The starting design is a 63-residue helical minibinder against the outer membrane lipoprotein Blc.

Target sequence: MTSLVSRLGRMAFAILPLAACSATAPTVPRASHVDMARYMGDWYVIASIPSRFEKGATNAIESYRMAPDGTVETTFRYRKDNASGALKTMHATGFAHPETRNAVWGMQFIWPIKAQYVIAWIDPEYRFVIVARDKRDYVWVMARTPTVSDADYKALAARVVEMGYDSQALKRVPQQWPEPKAE

Starting binder: QEIDMEKAYDEFERLFKQSLKKNGIDPKEEGFTPEEFKKILEDLVAQGMSKESIKPVLHMLGQ

In silico complex, binder last:
């Protein structure tokens, strides 16, 4: 009796690999604390795993402003396909969760549906941010400037992979400023 | 084959709001029940919105 149970027990114990735990974590990391006032303003999207709504985006910018009621007015704008393309704009209301020290928000595009918004990492000087979701369906790498150094980009992309995203799915978002005059 | 995502989003939003009013659904602070949500989605389909247009909107909304 003990030999069969011992073999199954040893096999089950040996088959529980430590490496699988890191690859299948149920949640992405959370920034330990987000200062809302420092987070406000414009963020250039440097790279993303995009939704279908932002496929082909150029010059994508996320802009955040605190509303008087304590919510975050959010505007996402981009040019379709190139810097001369049609201007697309989406609006949403952000609800930061204080119990997460503002690292997790509910993002409301259509009342009353709130999509998860996770500030998974933020640079100590608020120069860079990675916004993610626990489903790992989308990710946004954003910066205060339209360009970043190759070294900074490589480090940001490595963080995205460390969070469990597919590196081949992450795409650079072109940033071409100033925009050509429309006509 | 390609879905016009802006058109799908606008139609979803319009029909979603219409369904809320029709059914007297008073959404809770954290959203609505699975039963309420299912009824809304059935209304969208009944109003002619294709499931192929609904799915990507739901995915973006985290649903």
């Amino acid at each position: 009796m003990t030999s069969l149970v011992s073999r199954l027990g040893r096999m089950a114990f040996a088959i529980l690999p430590l490496a699988a735990c890191s690859a299948t974590a149920p949640t992405v990391p959370r920034a330990s604390h987000v200062d809302m006032a420092r987070y406000m303003g414009d963020w250039y999207v440097i790279a993303s795993i995009p939704s279908r709504f932002e496929k082909g985006a150029t010059n994508a910018i996320e802009s955040y402003r605190m509303a008087p009621d304590g919510t975050v007015e959010t505007t996402f704008r981009y040019r379709k396909d190139n810097a001369s393309g049609a201007l697309k704009t989406m609006h949403a209301t952000g609800f930061a969760h204080p119990e997460t020290r503002n690292a997790v928000w509910g993002m409301q595009f259509i009342w009353p549906i709130k999509a998860q918004y996770v500030i998974a990492w933020i640079d100590p000087e608020y120069r860079f941010v990675i916004v993610a979701r626990d489903k790992r369906d989308y990710v946004w790498v954003m910066a205060r400037t339209p360009t970043v150094s190759d070294a900074d980009y490589k480090a940001l992309a490595a963080r995205v992979v460390e969070m469990g995203y597919d590196s081949q799915a992450l795409k650079r978002v072109p940033q071409q400023w100033p925009e050509p005059k429309a006509e | 084959q390609e879905i016009d995502m802006e058109k799908a989003y606008d139609e979803f939003e319009r029909l979603f709001k219409q369904s809320l009013k029709k059914n007297g659904i008073d959404p809770k602070e954290e959203g609505f029940t699975p039963e309420e949500f299912k009824k809304i989605l059935e209304d969208l389909v009944a109003q002619g919105m294709s499931k192929e247009s609904i799915k990507p909107v739901l995915h973006m909304l985290g649903q």

The binder's first helix runs from target R52, F53 and K88 to a hydrophobic target loop, F109 to I113. Its third helix meets target F53, M90 and F109 and hydrogen-bonds to R133 and Y138. All structures and effects on binding here are computed, not measured.

Each step changes binder residues in the template, the best design so far.

## Step 1: M5F and G62M

M5 rests against target R52 and F53, and G62 makes a backbone hydrogen bond to target K135. What do M5F and G62M do together?

Predicted binding is reduced, and the template stays. No reliable pose emerges to show which change is responsible.

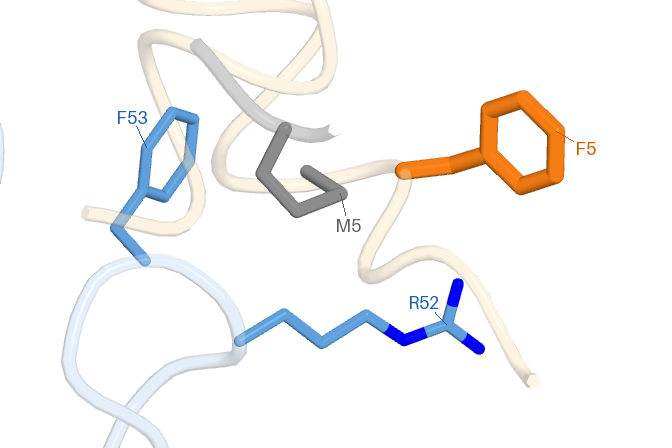
M5F overlaid on the template's pose near target R52 and F53, with the old side chain gray, the new orange and target residues blue. Here and below, any dashes link polar atoms that lie close in one sampled model; some don't hold up in repeat predictions, and the text doesn't count them.

## Step 2: I3T and F16W

I3 grazes target R52, while F16 lies against target P112 and I113. How do I3T and F16W fare?

The predicted effect is positive, and both enter the template. T3 only brushes target K80. W16 keeps the old contacts, adds target I110 and hydrogen-bonds to the backbone of target W111. Its indole NH, which phenylalanine lacks, may explain the gain, though neither change is tested alone.

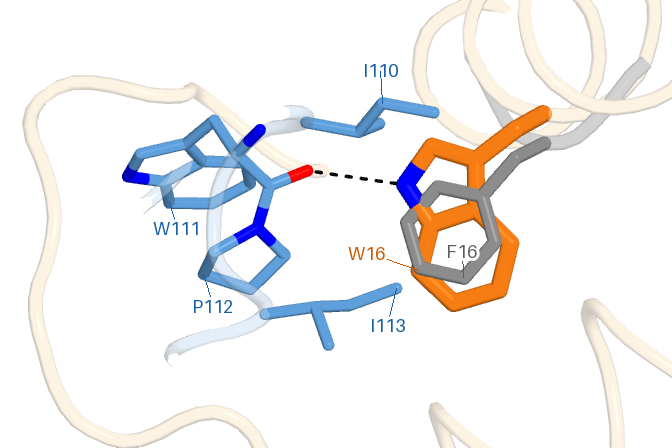
F16W beside target I110, W111, P112 and I113.

## Step 3: G62P

G62 sits in the binder's tail near target K135. What follows from G62P?

Predicted binding is greatly reduced, so glycine stays. The complex is uncertain, but proline's rigid ring may forbid a backbone shape the tail needs.

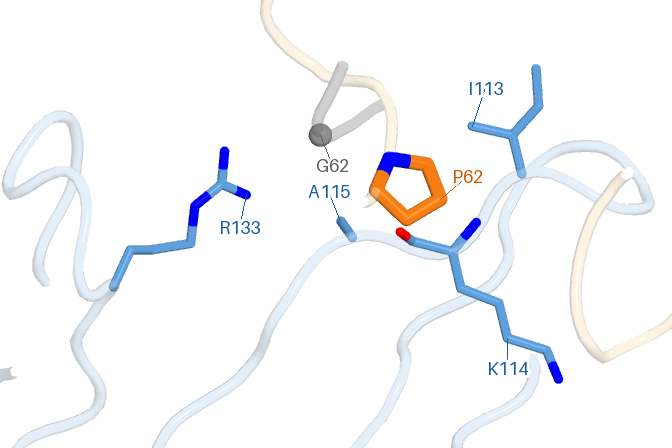
G62P overlaid on the template's pose near target I113, K114, A115 and R133.

## Step 4: F12V and F32N

F12 contacts target I110 and I113, and F32 meets target P112. What happens with F12V and F32N?

The predicted effect is strongly negative, and neither is kept. The binder cannot be placed reliably. Both changes remove nonpolar surface facing the hydrophobic loop, so either could be responsible.

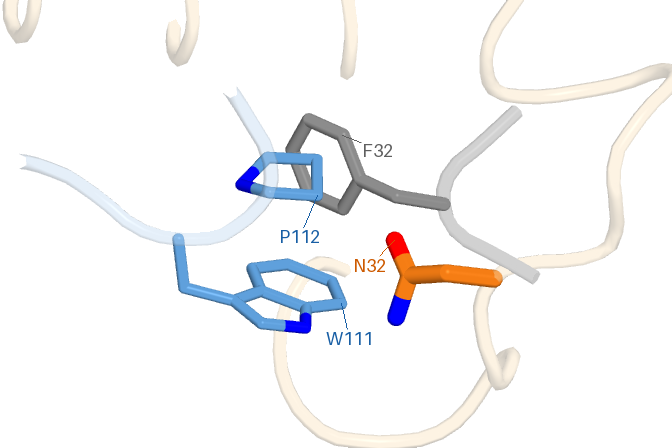
F32N beside target W111 and P112.

## Step 5: E6D

E6 touches target F53 and forms salt bridges with target K80 and K88. How does E6D compare?

Predicted binding is sharply reduced, and E6 remains. There is no dependable pose, but aspartate keeps the charge while losing a carbon, suggesting that reach to the lysines matters.

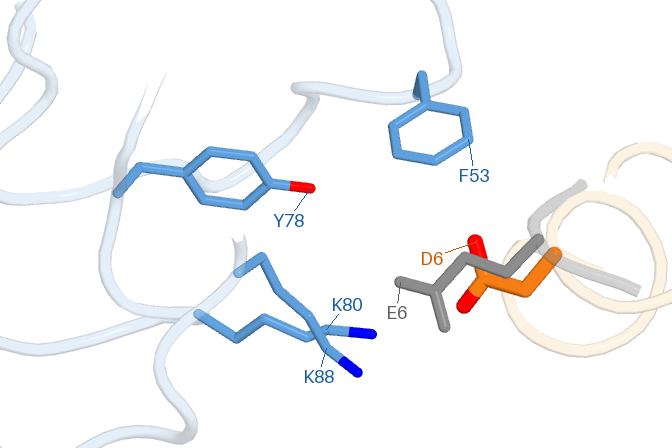
E6D overlaid on the template's pose near target F53, Y78, K80 and K88.

## Step 6: E29R

E29, in a binder loop, just brushes target W111. What does E29R do?

Predicted binding is improved, and R29 joins the template. It lies against target W111, plausibly because a long, positive side chain suits an aromatic face. Binder F37 also gains contact with target I113.

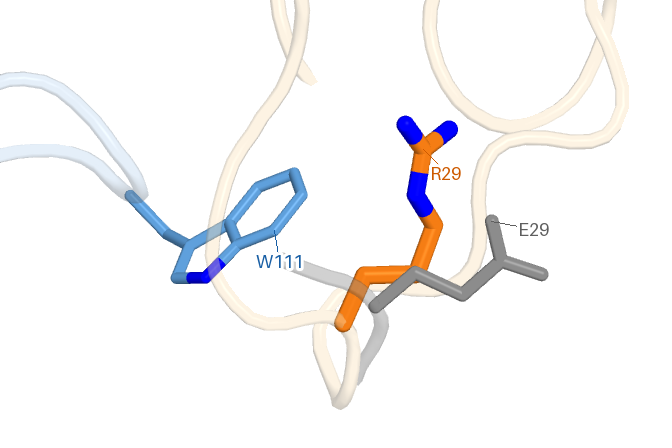
E29R beside target W111.

## Step 7: F12E

F12, on the first helix, rests on target I110 and I113. What is the effect of F12E?

The predicted effect is strongly negative, so F12 stays. No trustworthy pose results; burying a charge against isoleucines is probably costly.

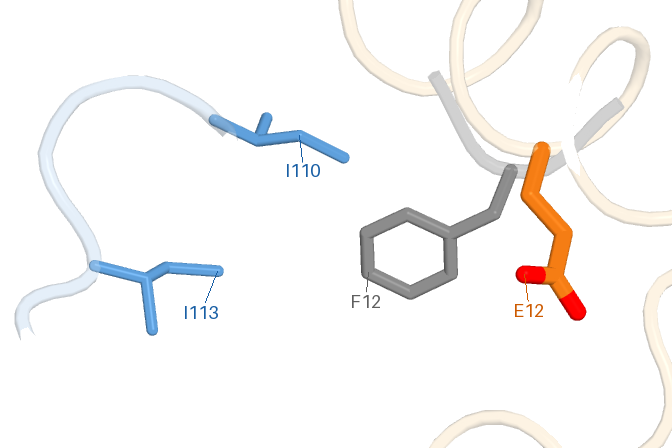
F12E overlaid on the template's pose near target I110 and I113.

## Step 8: W16M

W16 contacts target I110, P112 and I113 and bonds to the W111 backbone. How does W16M fare?

Predicted binding is greatly reduced, and tryptophan is retained. The new contacts are uncertain, but methionine offers neither a broad ring nor a side-chain hydrogen-bond donor, and both may matter.

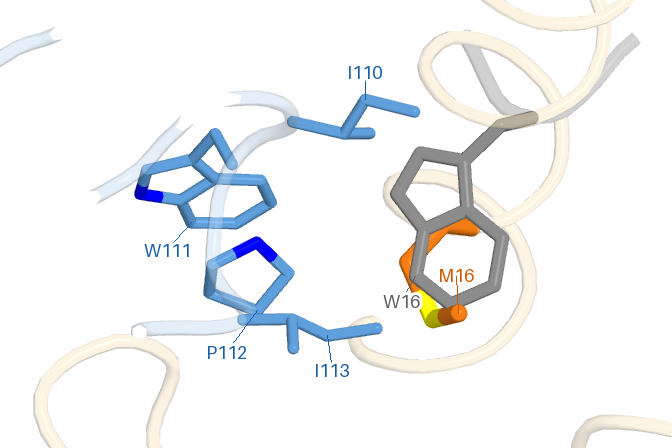
W16M beside target I110, W111, P112 and I113.

## Step 9: L20K

L20, late in the first helix, leans on target W111. What comes of L20K?

The template keeps leucine, as predicted binding is much reduced. With no reliable pose, one inference is that this spot beside W111 favors nonpolar contact, even though a positive charge suits position 29.

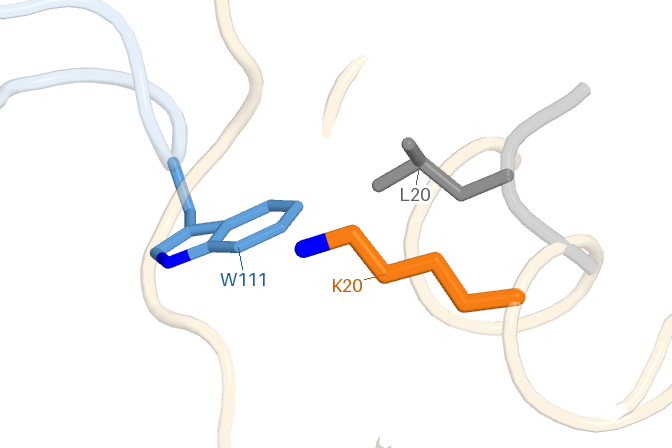
L20K overlaid on the template's pose near target W111.

## Step 10: W16Y and I25K

W16 spans target I110 to I113, and loop residue I25 touches target W111. What do W16Y and I25K do?

Their predicted effect is strongly negative, and both are dropped. The binder sits differently, with Y16 against only target W111 and K25 making no lasting contact. Either change could have loosened the hold on the loop.

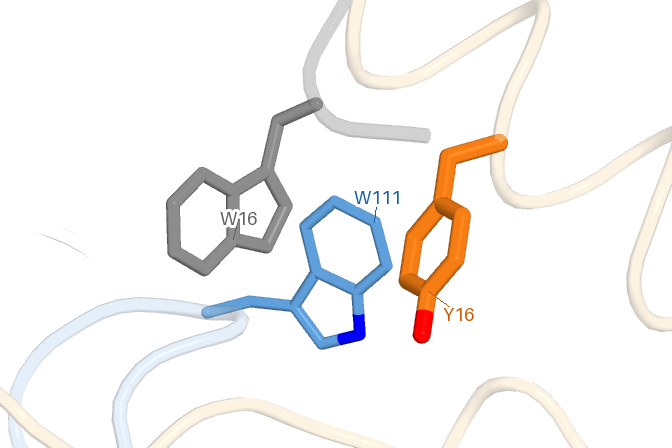
W16Y near target W111, with the old binder overlaid on the new pose.

## Step 11: I25M and V57F

I25 contacts target W111, while V57 on the third helix grazes target F53. How do I25M and V57F compare?

Predicted binding is greatly reduced, leaving the template as it is. Crowding by phenylalanine or a looser methionine fit is possible, but the modelled complex is too uncertain to tell.

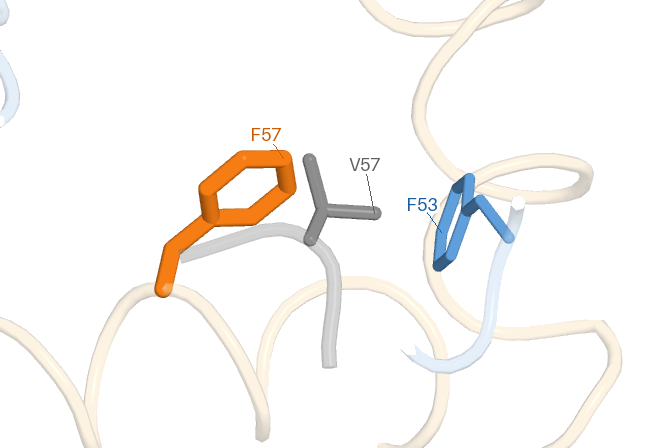
V57F overlaid on the template's pose near target F53.

## Step 12: L20A and G62L

L20 meets target W111, and G62 lightly touches target A115, R133 and K135. What follows from L20A and G62L?

A large negative predicted effect rules out the pair. No pose is dependable; alanine may fall short of W111, or leucine may crowd the tail.

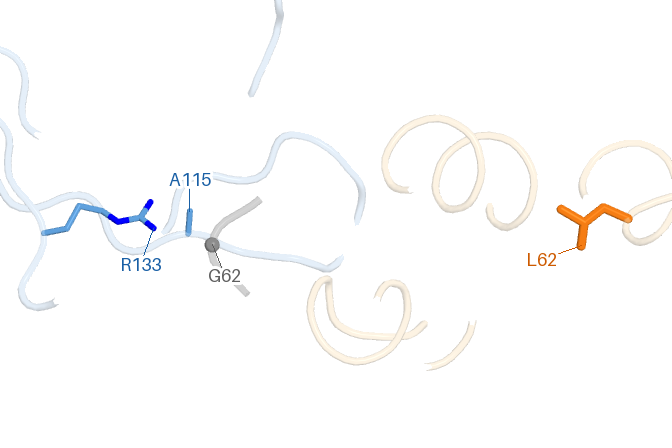
G62L overlaid on the template's pose near target A115 and R133.

## Step 13: M60F

M60, on the third helix, nestles among target F53, M90 and F109. What happens with M60F?

Predicted binding is greatly improved, and F60 is carried forward. It keeps those contacts and adds target S51 and a backbone hydrogen bond to target R133. A rigid ring probably fills this partly aromatic patch better than flexible methionine.

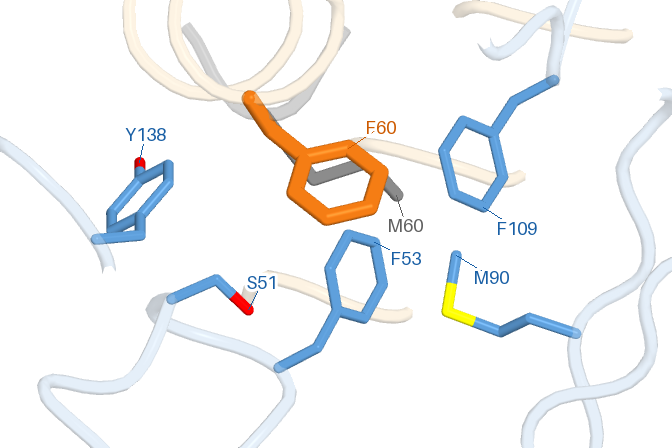
M60F among target S51, F53, M90, F109 and Y138.

## Step 14: E30P and P56A

Loop residue E30 skims target P112, and P56 on the third helix skims target R52. What do E30P and P56A do?

The predicted effect is negative, and neither is adopted. Both positions keep their faint contacts, but binder F12, W16 and R29 lose target I113, P112 and W111, respectively. Altered backbone geometry may disturb the fit at a distance.

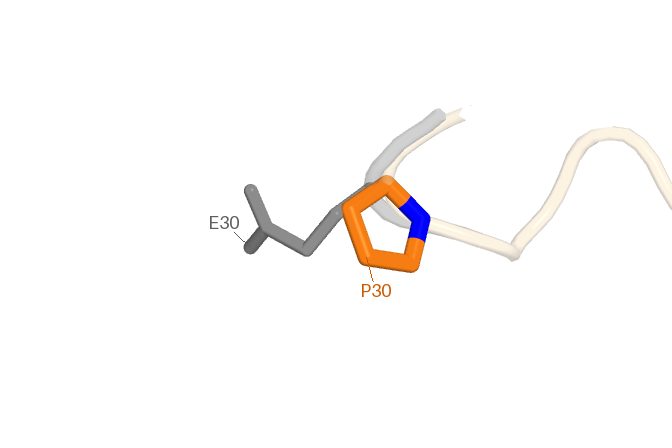
E30P, with no target residue close enough to draw.

## Step 15: F32L

F32, in a binder loop, lies against target W111 and P112. How does F32L fare?

Predicted binding is improved, and L32 enters the template. It touches the same residues, while binder G62 loses its hydrogen bond to target K135. These contacts do not explain the gain, though a ring appears unnecessary here.

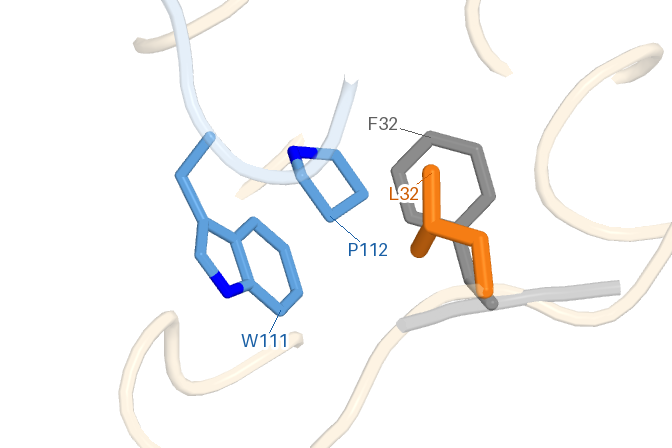
F32L beside target W111 and P112.

## Step 16: W16T and E30P

W16 engages target I110 to I113, while E30 now has no persistent contact. What comes of W16T and E30P?

Predicted binding is sharply reduced, so the template stands. T16 scarcely reaches target W111, and P30 makes a backbone hydrogen bond to target K114. Losing the indole is a likely cause, given step 8, but proline may contribute.

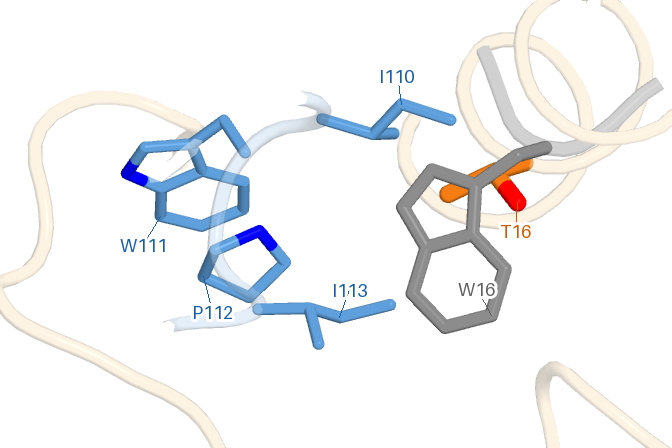
W16T beside target I110, W111, P112 and I113.

## What the target wants

The best design carries I3T, F16W, E29R, F32L and M60F, and its predicted binding is greatly improved over the start.

Final binder: QETDMEKAYDEFERLWKQSLKKNGIDPKREGLTPEEFKKILEDLVAQGMSKESIKPVLHFLGQ

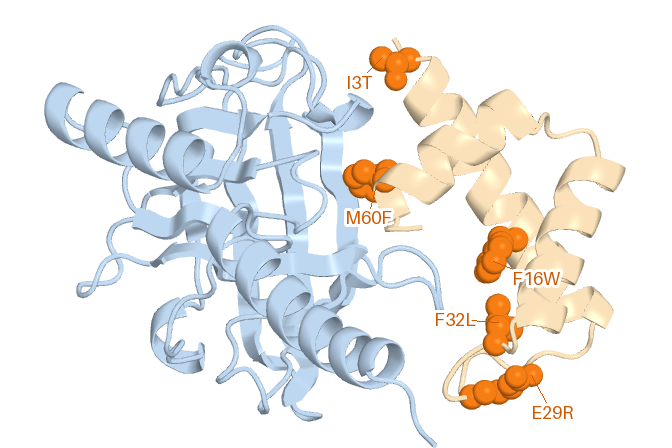
The final complex, with the target pale blue, the binder pale orange and side chains that differ from the start as orange spheres.

The predictions favor surrounding the target's I110 to I113 loop with nonpolar binder side chains: phenylalanine at 12, leucine at 20 and 32, and tryptophan at 16, which also hydrogen-bonds to the loop's backbone. They prefer arginine at 29 against target W111, phenylalanine at 60 among target F53, M90 and F109, and glutamate at 6 to reach target K80 and K88.

They disfavor shortening E6, replacing W16, putting glutamate at 12 or lysine at 20, and placing proline at 62. Other replacements at 62, and those at 5, 25, 30, 56 and 57, appear only in unfavorable pairs, so their individual costs remain uncertain.